# Substitutions in a minibinder against the ribonuclease P protein component

The binder covered a strand-rich face of the ribonuclease P protein component from Pseudomonadota, where hydrophobic side chains lie among lysines and arginines. The starting design, a 68-residue minibinder, met this face with its first and third helices and its acidic C-terminal tail.

Target: MVISKKIYHSSYSSIFFDDDSPDLKLKIVVKKKDYSLAVQRNKIKRWIREIFNKNLLNNGYVVVVRSGFLETGFKNISSDFQTALDNFVKGR

Starting design: SSYSDMLELGEELLDVLEDYGGEYEGLYRIAQELIQEIKNTSDPERRRILAAKLRAIIYEMLDIISED

Co-folded model of the target and the binder:
């Protein structure tokens, strides 16, 4: 029984998928010690939601965010996430 | 092993939960002990039972700490 699978890992983020949870909406986990300002965390959520919405993905995914996320920048993160999501979705 | 990704997710969530204070210390200890026991048990049936429990606890942690 494989409940969660890691589909992406870098210094600034990891993405997990649980295919046995059709009702689990996209979850975004941000450590408050890394991003103490709500405006920072809201910006992180907007970037991640945009990437996932573009791919018509939501249910089953958990995104863990660490320090370095905002500093990496939307364009670079979008590219990194897109590669991982493409490989995972197509390889299913 | 076959549960390594779930254990890693559990450990990531525990690191975040730690900042939420003593209200969740009980849940933190239960999850931490469960992760350790899964890593150390050699009995596949026992490990499967423990993994199902950890999955439920992961969802509980996500409900607390997620900013969905």
């Amino acid at each position: 029984m494989v409940i969660s699978k890691k589909i992406y890992h870098s210094s600034y983020s990891s993405i997990f998928f649980d295919d046995d949870s059709p009702d689990l909406k996209l979850k975004i986990v941000v450590k408050k010690k890394d991003y103490s300002l709500a405006v920072q965390r809201n910006k992180i959520k907007r970037w991640i939601r945009e990437i996932f919405n573009k791919n018509l993905l939501n249910n089953g995914y958990v995104v863990v965010v660490r320090s370095g996320f905002l500093e990496t920048g939307f364009k670079n993160i979008s590219s990194d996430f897109q590669t991982a999501l493409d490989n995972f979705v197509k390889g299913r | 092993s076959s549960y390594s990704d779930m254990l890693e997710l559990g450990e990531e969530l525990l690191d975040v939960l730690e900042d939420y204070g003593g209200e969740y210390e009980g849940l933190y200890r239960i999850a931490q002990e469960l992760i350790q026991e899964i890593k150390n048990t050699s009995d596949p049936e026992r490990r499967r039972i423990l993994a199902a429990k950890l999955r439920a606890i992961i969802y509980e942690m996500l409900d607390i700490i997620s900013e969905d």

All structures were predicted, and the binding outcomes were computed from their interfaces rather than measured. Each variant was made from, and compared with, the best design so far, termed the reference. Substitutions always refer to the binder.

## L9->N + V16->W + Y59->R

The L9->N + V16->W + Y59->R mutant looked like a large step backward in predicted binding. In helix 1, N9 put a polar group against target F16, while W16 reached beyond target V29 and K31 to V64, V65 and R66. In helix 3, R59 traded the tyrosine's contacts with target D18, S21 and L24 for a salt bridge to D23. The binder shifted and its D5 left target K5 and K6, suggesting that the new contacts came at the cost of overall fit.

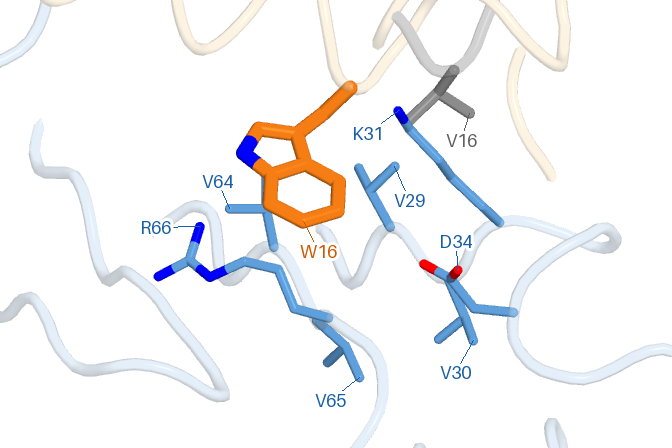
V16->W is shown near target V29, K31, V64 and R66, with the old side chain gray, the new one orange and target residues blue. Throughout, dashed lines are the polar contacts of just the one model drawn; the description keeps to bonds found in a majority of the models.

## E8->S + L9->V + E67->G

The E8->S + L9->V + E67->G form was predicted to grip the target far less tightly, and could not be placed reliably. The substitutions removed the acids that had paired with target K6, R41 and K45 and shortened a side chain resting on target F16. Any of these could have contributed.

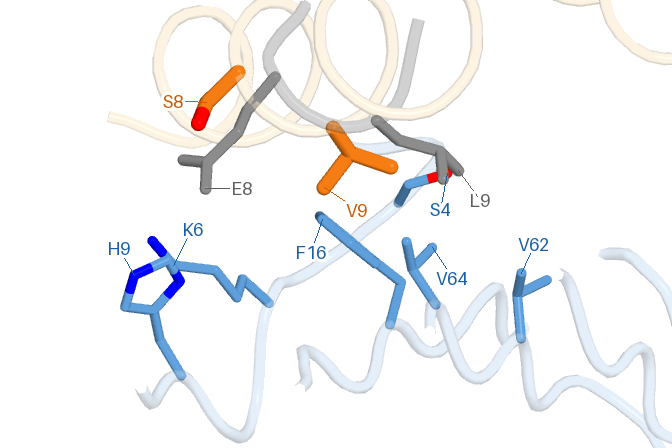
L9->V and E8->S are shown near target K6 and F16, with the variant laid onto the reference pose.

## Y3->F + L13->M + D15->Q + A51->V

With Y3->F + L13->M + D15->Q + A51->V, the binder was expected to bind less strongly. M13 still touched target V29, but binder V16 no longer did, and Q15 offered target K31 a hydrogen bond in place of a salt bridge. F3 and V51 made no lasting contact. The lost charge and altered packing plausibly outweighed the contacts gained by binder E12 and D19.

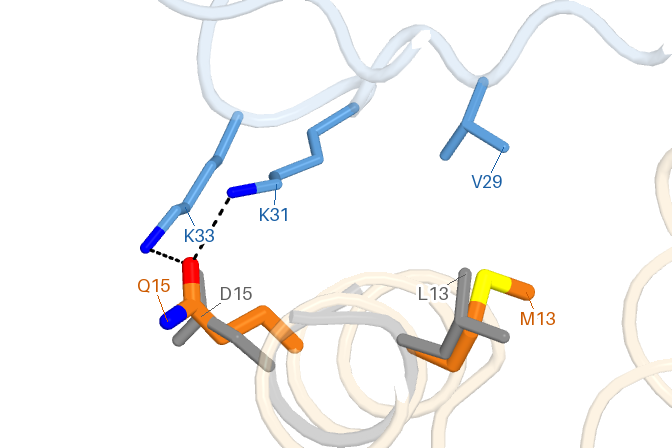
D15->Q and L13->M are shown with target V29, K31 and K33.

## E8->R + D15->S + E67->Q + D68->E

After E8->R + D15->S + E67->Q + D68->E, the complex was predicted to form far less readily. R8 set a positive charge beside target K6, its former salt-bridge partner, and S15 kept only hydrogen bonds to target K31. Q67 let go of target I28, R41 and K45, while E68 moved from target K27 and R49 to K32. Stripping negative charge opposite a basic surface was the likely cost.

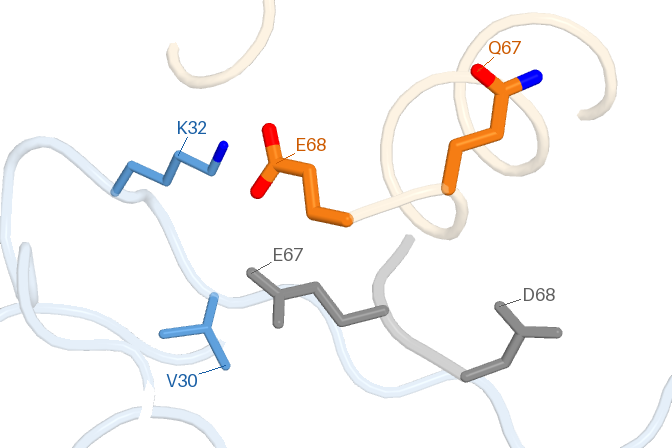
D68->E and E67->Q are shown near target V30 and K32, with the old binder laid onto the new pose.

## Y59->M + E67->D + D68->F

The Y59->M + E67->D + D68->F variant seemed, by prediction, to bind about as strongly as the reference, and was not kept. M59 stayed against target L24 without the tyrosine's hydrogen bonds. The tail gave up its salt bridges, with F68 resting on target K32, while binder E12 and D15 gained bridges to target K31 and K33. The lost polar contacts therefore appeared replaceable.

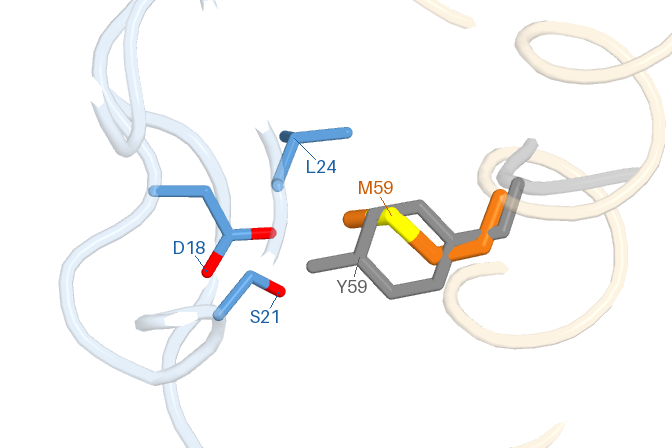
Y59->M is shown with target D18, S21 and L24.

## E8->H + E12->I + L13->H + D15->Q

For E8->H + E12->I + L13->H + D15->Q, computed binding deteriorated sharply, and no dependable pose emerged. Helix 1 lost the acids facing target K6, R66 and K31, and a polar histidine replaced the leucine on target V29. The individual effects could not be separated.

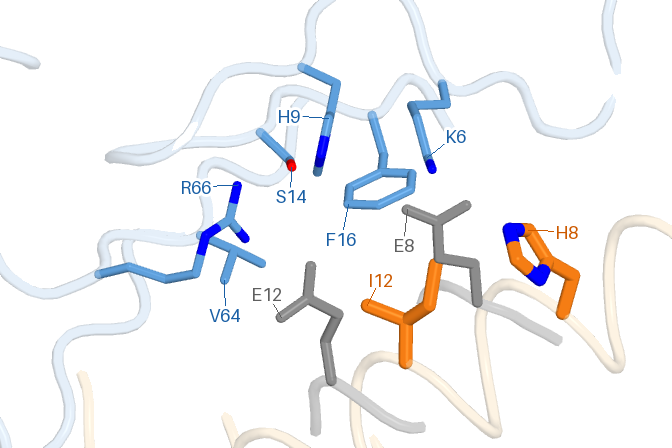
E8->H and E12->I are shown near target K6, F16, V64 and R66.

## L9->N + A51->V + L62->Y + D68->Y

The L9->N + A51->V + L62->Y + D68->Y mutant looked much weaker in the prediction, which left its placement uncertain. The leucines that had met target F16 and V62 became polar and bulky, respectively, which may have disrupted the hydrophobic center. Y68 also lacked the charge to pair with target K27; position 51 had been off the interface.

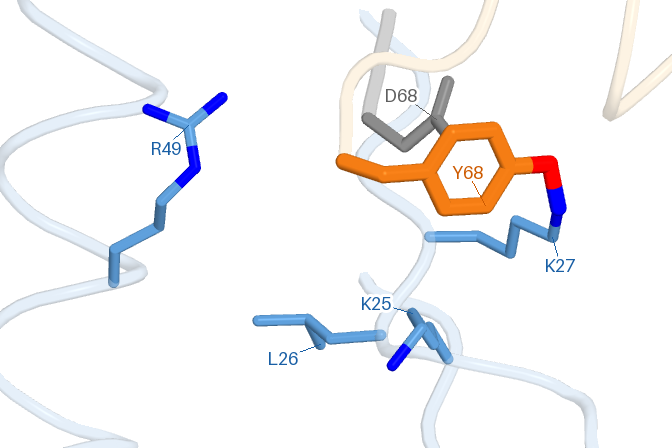
D68->Y is shown near target K27 and R49.

## L9->M + L13->M + D19->N

The L9->M + L13->M + D19->N form had a much looser predicted grip and no trustworthy pose. Flexible methionines replaced the leucines on target F16 and V29, and N19 removed the charge that had paired with target K33. Side-chain shape, charge or both may have mattered.

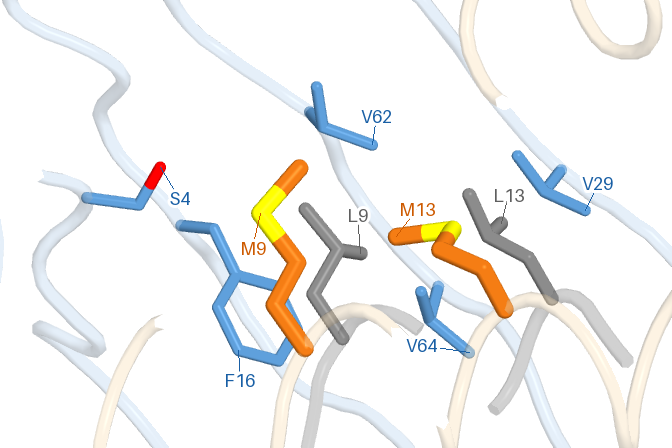
L9->M and L13->M are shown near target F16, V29, V62 and V64.

## E12->I + D19->E + R55->H + S66->T

Edited by E12->I + D19->E + R55->H + S66->T, the binder was predicted to bind far more strongly, and became the reference. I12 gave up the salt bridge to target R66 but lay against both F16 and V64, extending the hydrophobic contact. The longer E19 lay along target K31 and K32 and hydrogen-bonded to the backbone of K32 and K33. H55 exchanged the arginine's salt bridges with target D18 and D20 for packing against I3 and D18 and a hydrogen bond to D18. T66 stayed on target K27.

Closer fit apparently outweighed the lost salt bridges, although no single substitution could be credited. E12->I had also appeared in a much weaker variant, so its companions mattered.

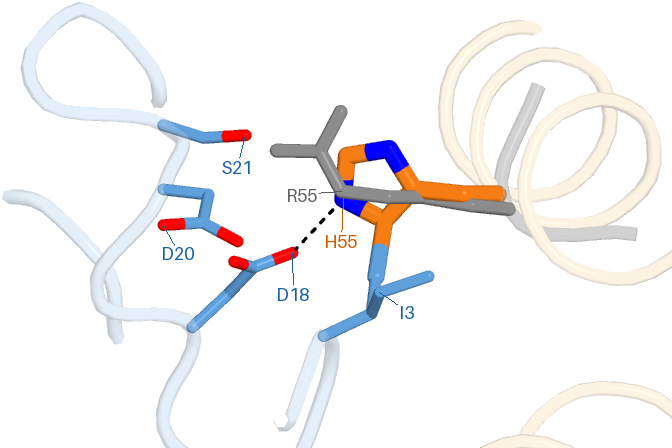
R55->H is shown with target I3, D18, D20 and S21.

## Y3->L + I12->K + I65->F

With Y3->L + I12->K + I65->F, the modelled complex formed far less readily. K12 still reached target F16 and V64 but brought a positive charge close to R66, a likely source of repulsion. L3 lost a marginal contact, and F65 stayed on target V29. Binder V16 and D63 also parted from target K31 and K27, respectively.

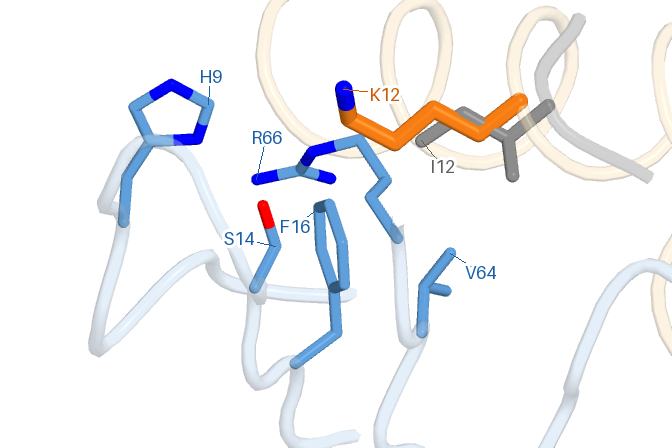
I12->K is shown with target F16, V64 and R66.

## S2->K + L9->M + E19->K + Y59->M

The S2->K + L9->M + E19->K + Y59->M variant appeared to bind less strongly than the reference in the prediction. K19 lost the glutamate's hold on the target K31–K33 loop, probably repelled by its lysines. K2 reached target M1, and M9 touched target V62 as well as F16, but binder V16 left target V29. M59 again kept the contact with target L24 without the tyrosine's hydrogen bonds.

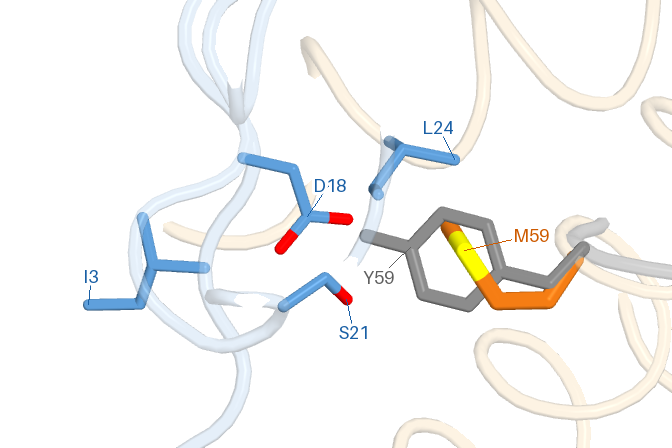
Y59->M is shown with target I3, D18, S21 and L24.

## V16->A + Y20->K + Y59->L

For V16->A + Y20->K + Y59->L, predicted binding improved, and this variant became the reference. A16 kept contact with target K31 but not V29, while K20 lost the tyrosine's slight touch on target K32. L59 retained only target L24. Binder L62 now also reached L24, and binder H55 hydrogen-bonded to target S21, as Y59 had done. Smaller side chains may have let the helices settle better, though the contacts did not establish this.

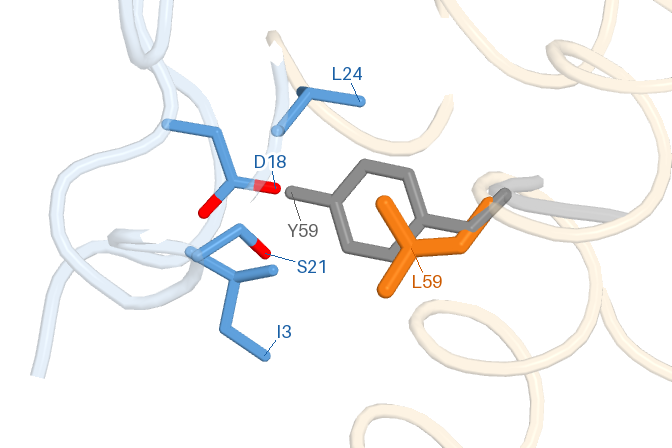
Y59->L is shown with target I3, D18, S21 and L24.

## I12->Y + A16->D + E19->K + D68->N

The I12->Y + A16->D + E19->K + D68->N mutant looked like a major setback for computed affinity. Y12 left target F16 for V29, K31 and the backbone of V65, while keeping V64. D16 gained a salt bridge to target K31. However, K19 only grazed target K33, and N68 lost the bridges to target K45 and R49. The added contacts apparently could not offset these losses.

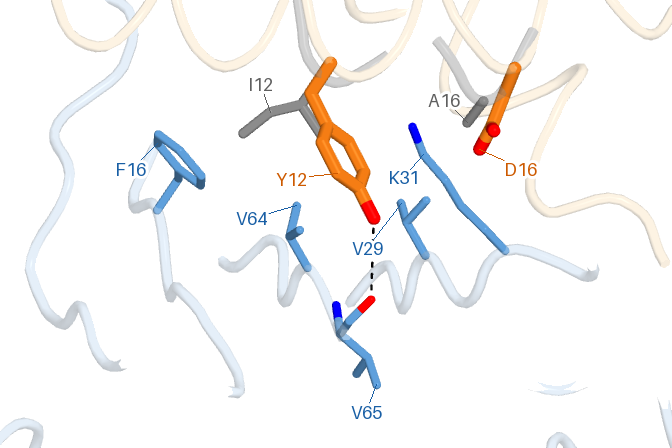
I12->Y and A16->D are shown with target F16, V29, K31, V64 and V65.

## Y3->W + L9->K + D15->R + E19->K

The Y3->W + L9->K + D15->R + E19->K form was predicted to hold the target far less tightly, with no well-defined pose. R15 and K19 reversed the charges facing the target's lysine loop, and K9 put a charge where leucine had met target F16, all plausibly unfavorable. W3 enlarged a side chain that had touched target I3.

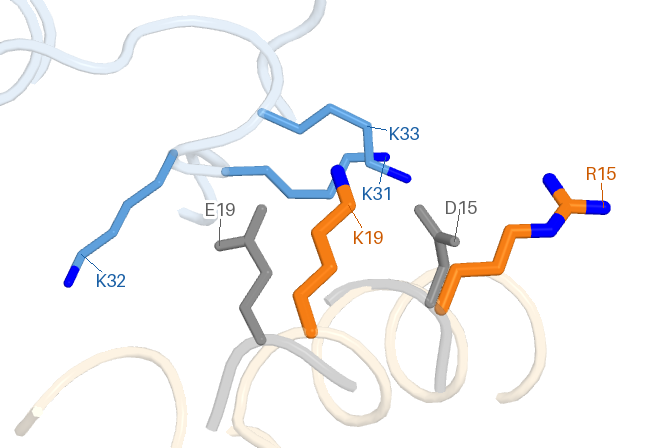
E19->K and D15->R are shown near target K31, K32 and K33, with the variant laid onto the reference pose.

## M6->A + A56->P + I65->V

With M6->A + A56->P + I65->V, the binder was expected to bind about as strongly, and the reference was retained. A6 lost target I3 and only brushed S4. V65 settled against target V29 as binder L13 withdrew, and binder H55 lost its packing against target D18. P56 made no lasting contact and seemed tolerated, although proline usually strains a helix.

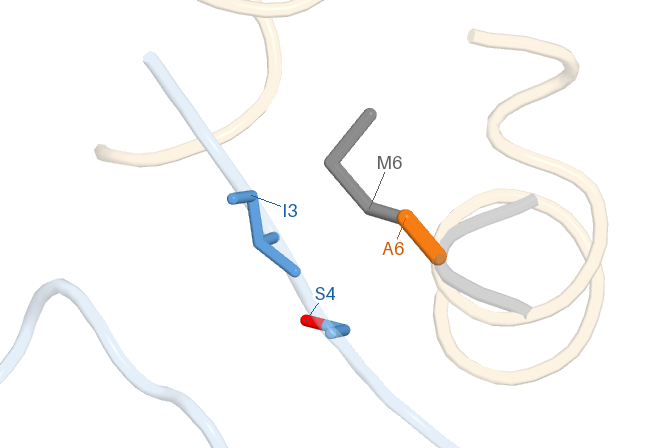
M6->A is shown with target I3 and S4.

## M6->A + Q36->R + I65->V

After M6->A + Q36->R + I65->V, the complex was predicted to form about as readily, leaving the reference unchanged. A6 touched target I3 but not S4, and R36, in helix 2, stayed off the interface. V65 again took over target V29 from binder L13. Together, the two M6->A variants suggested that a long side chain at position 6 was dispensable.

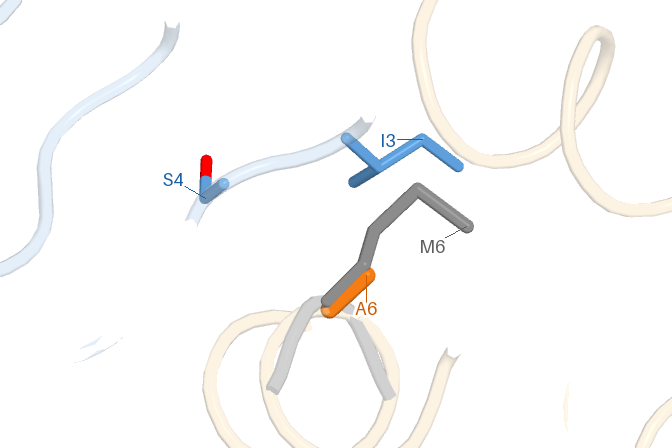
M6->A is shown beside target I3 and S4.

## The final design

The best design carried E12->I + V16->A + D19->E + Y20->K + R55->H + Y59->L + S66->T. Its interface was modelled with confidence, and its predicted binding was far better than that of the start.

Final design: SSYSDMLELGEILLDALEEKGGEYEGLYRIAQELIQEIKNTSDPERRRILAAKLHAIILEMLDIITED

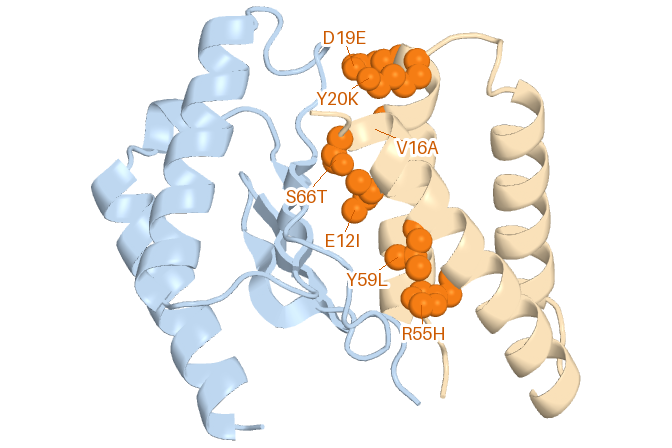
The final complex is shown with the target pale blue, the binder pale orange and the side chains that differ from the start as orange spheres.

## What the target wants from a binder

The predictions favored an aliphatic center: binder L9 and I12 on target F16 and V64, L13 on target V29, and L59 and L62 around target L24 and V62. Every variant that altered L9 or L13 fared worse, though always with other substitutions present. The best design also had a small alanine at position 16 and a histidine at 55, hydrogen-bonded to target D18 and S21.

Around this center, the predictions favored acids facing the target's basic residues: binder E8 at target K6, and D15 and E19 at the K31–K33 loop. Binder D63 and D68 added salt bridges to target K27 and to K45 and R49, although the tail, like positions 6 and 65, tolerated some change.

The predictions argued against positive charge at binder positions 8, 9, 12, 15 and 19, neutralizing the acids at 8, 15 and 19, and bulky aromatics at 12, 16 and 62. Because substitutions were always combined, these preferences remain inferences.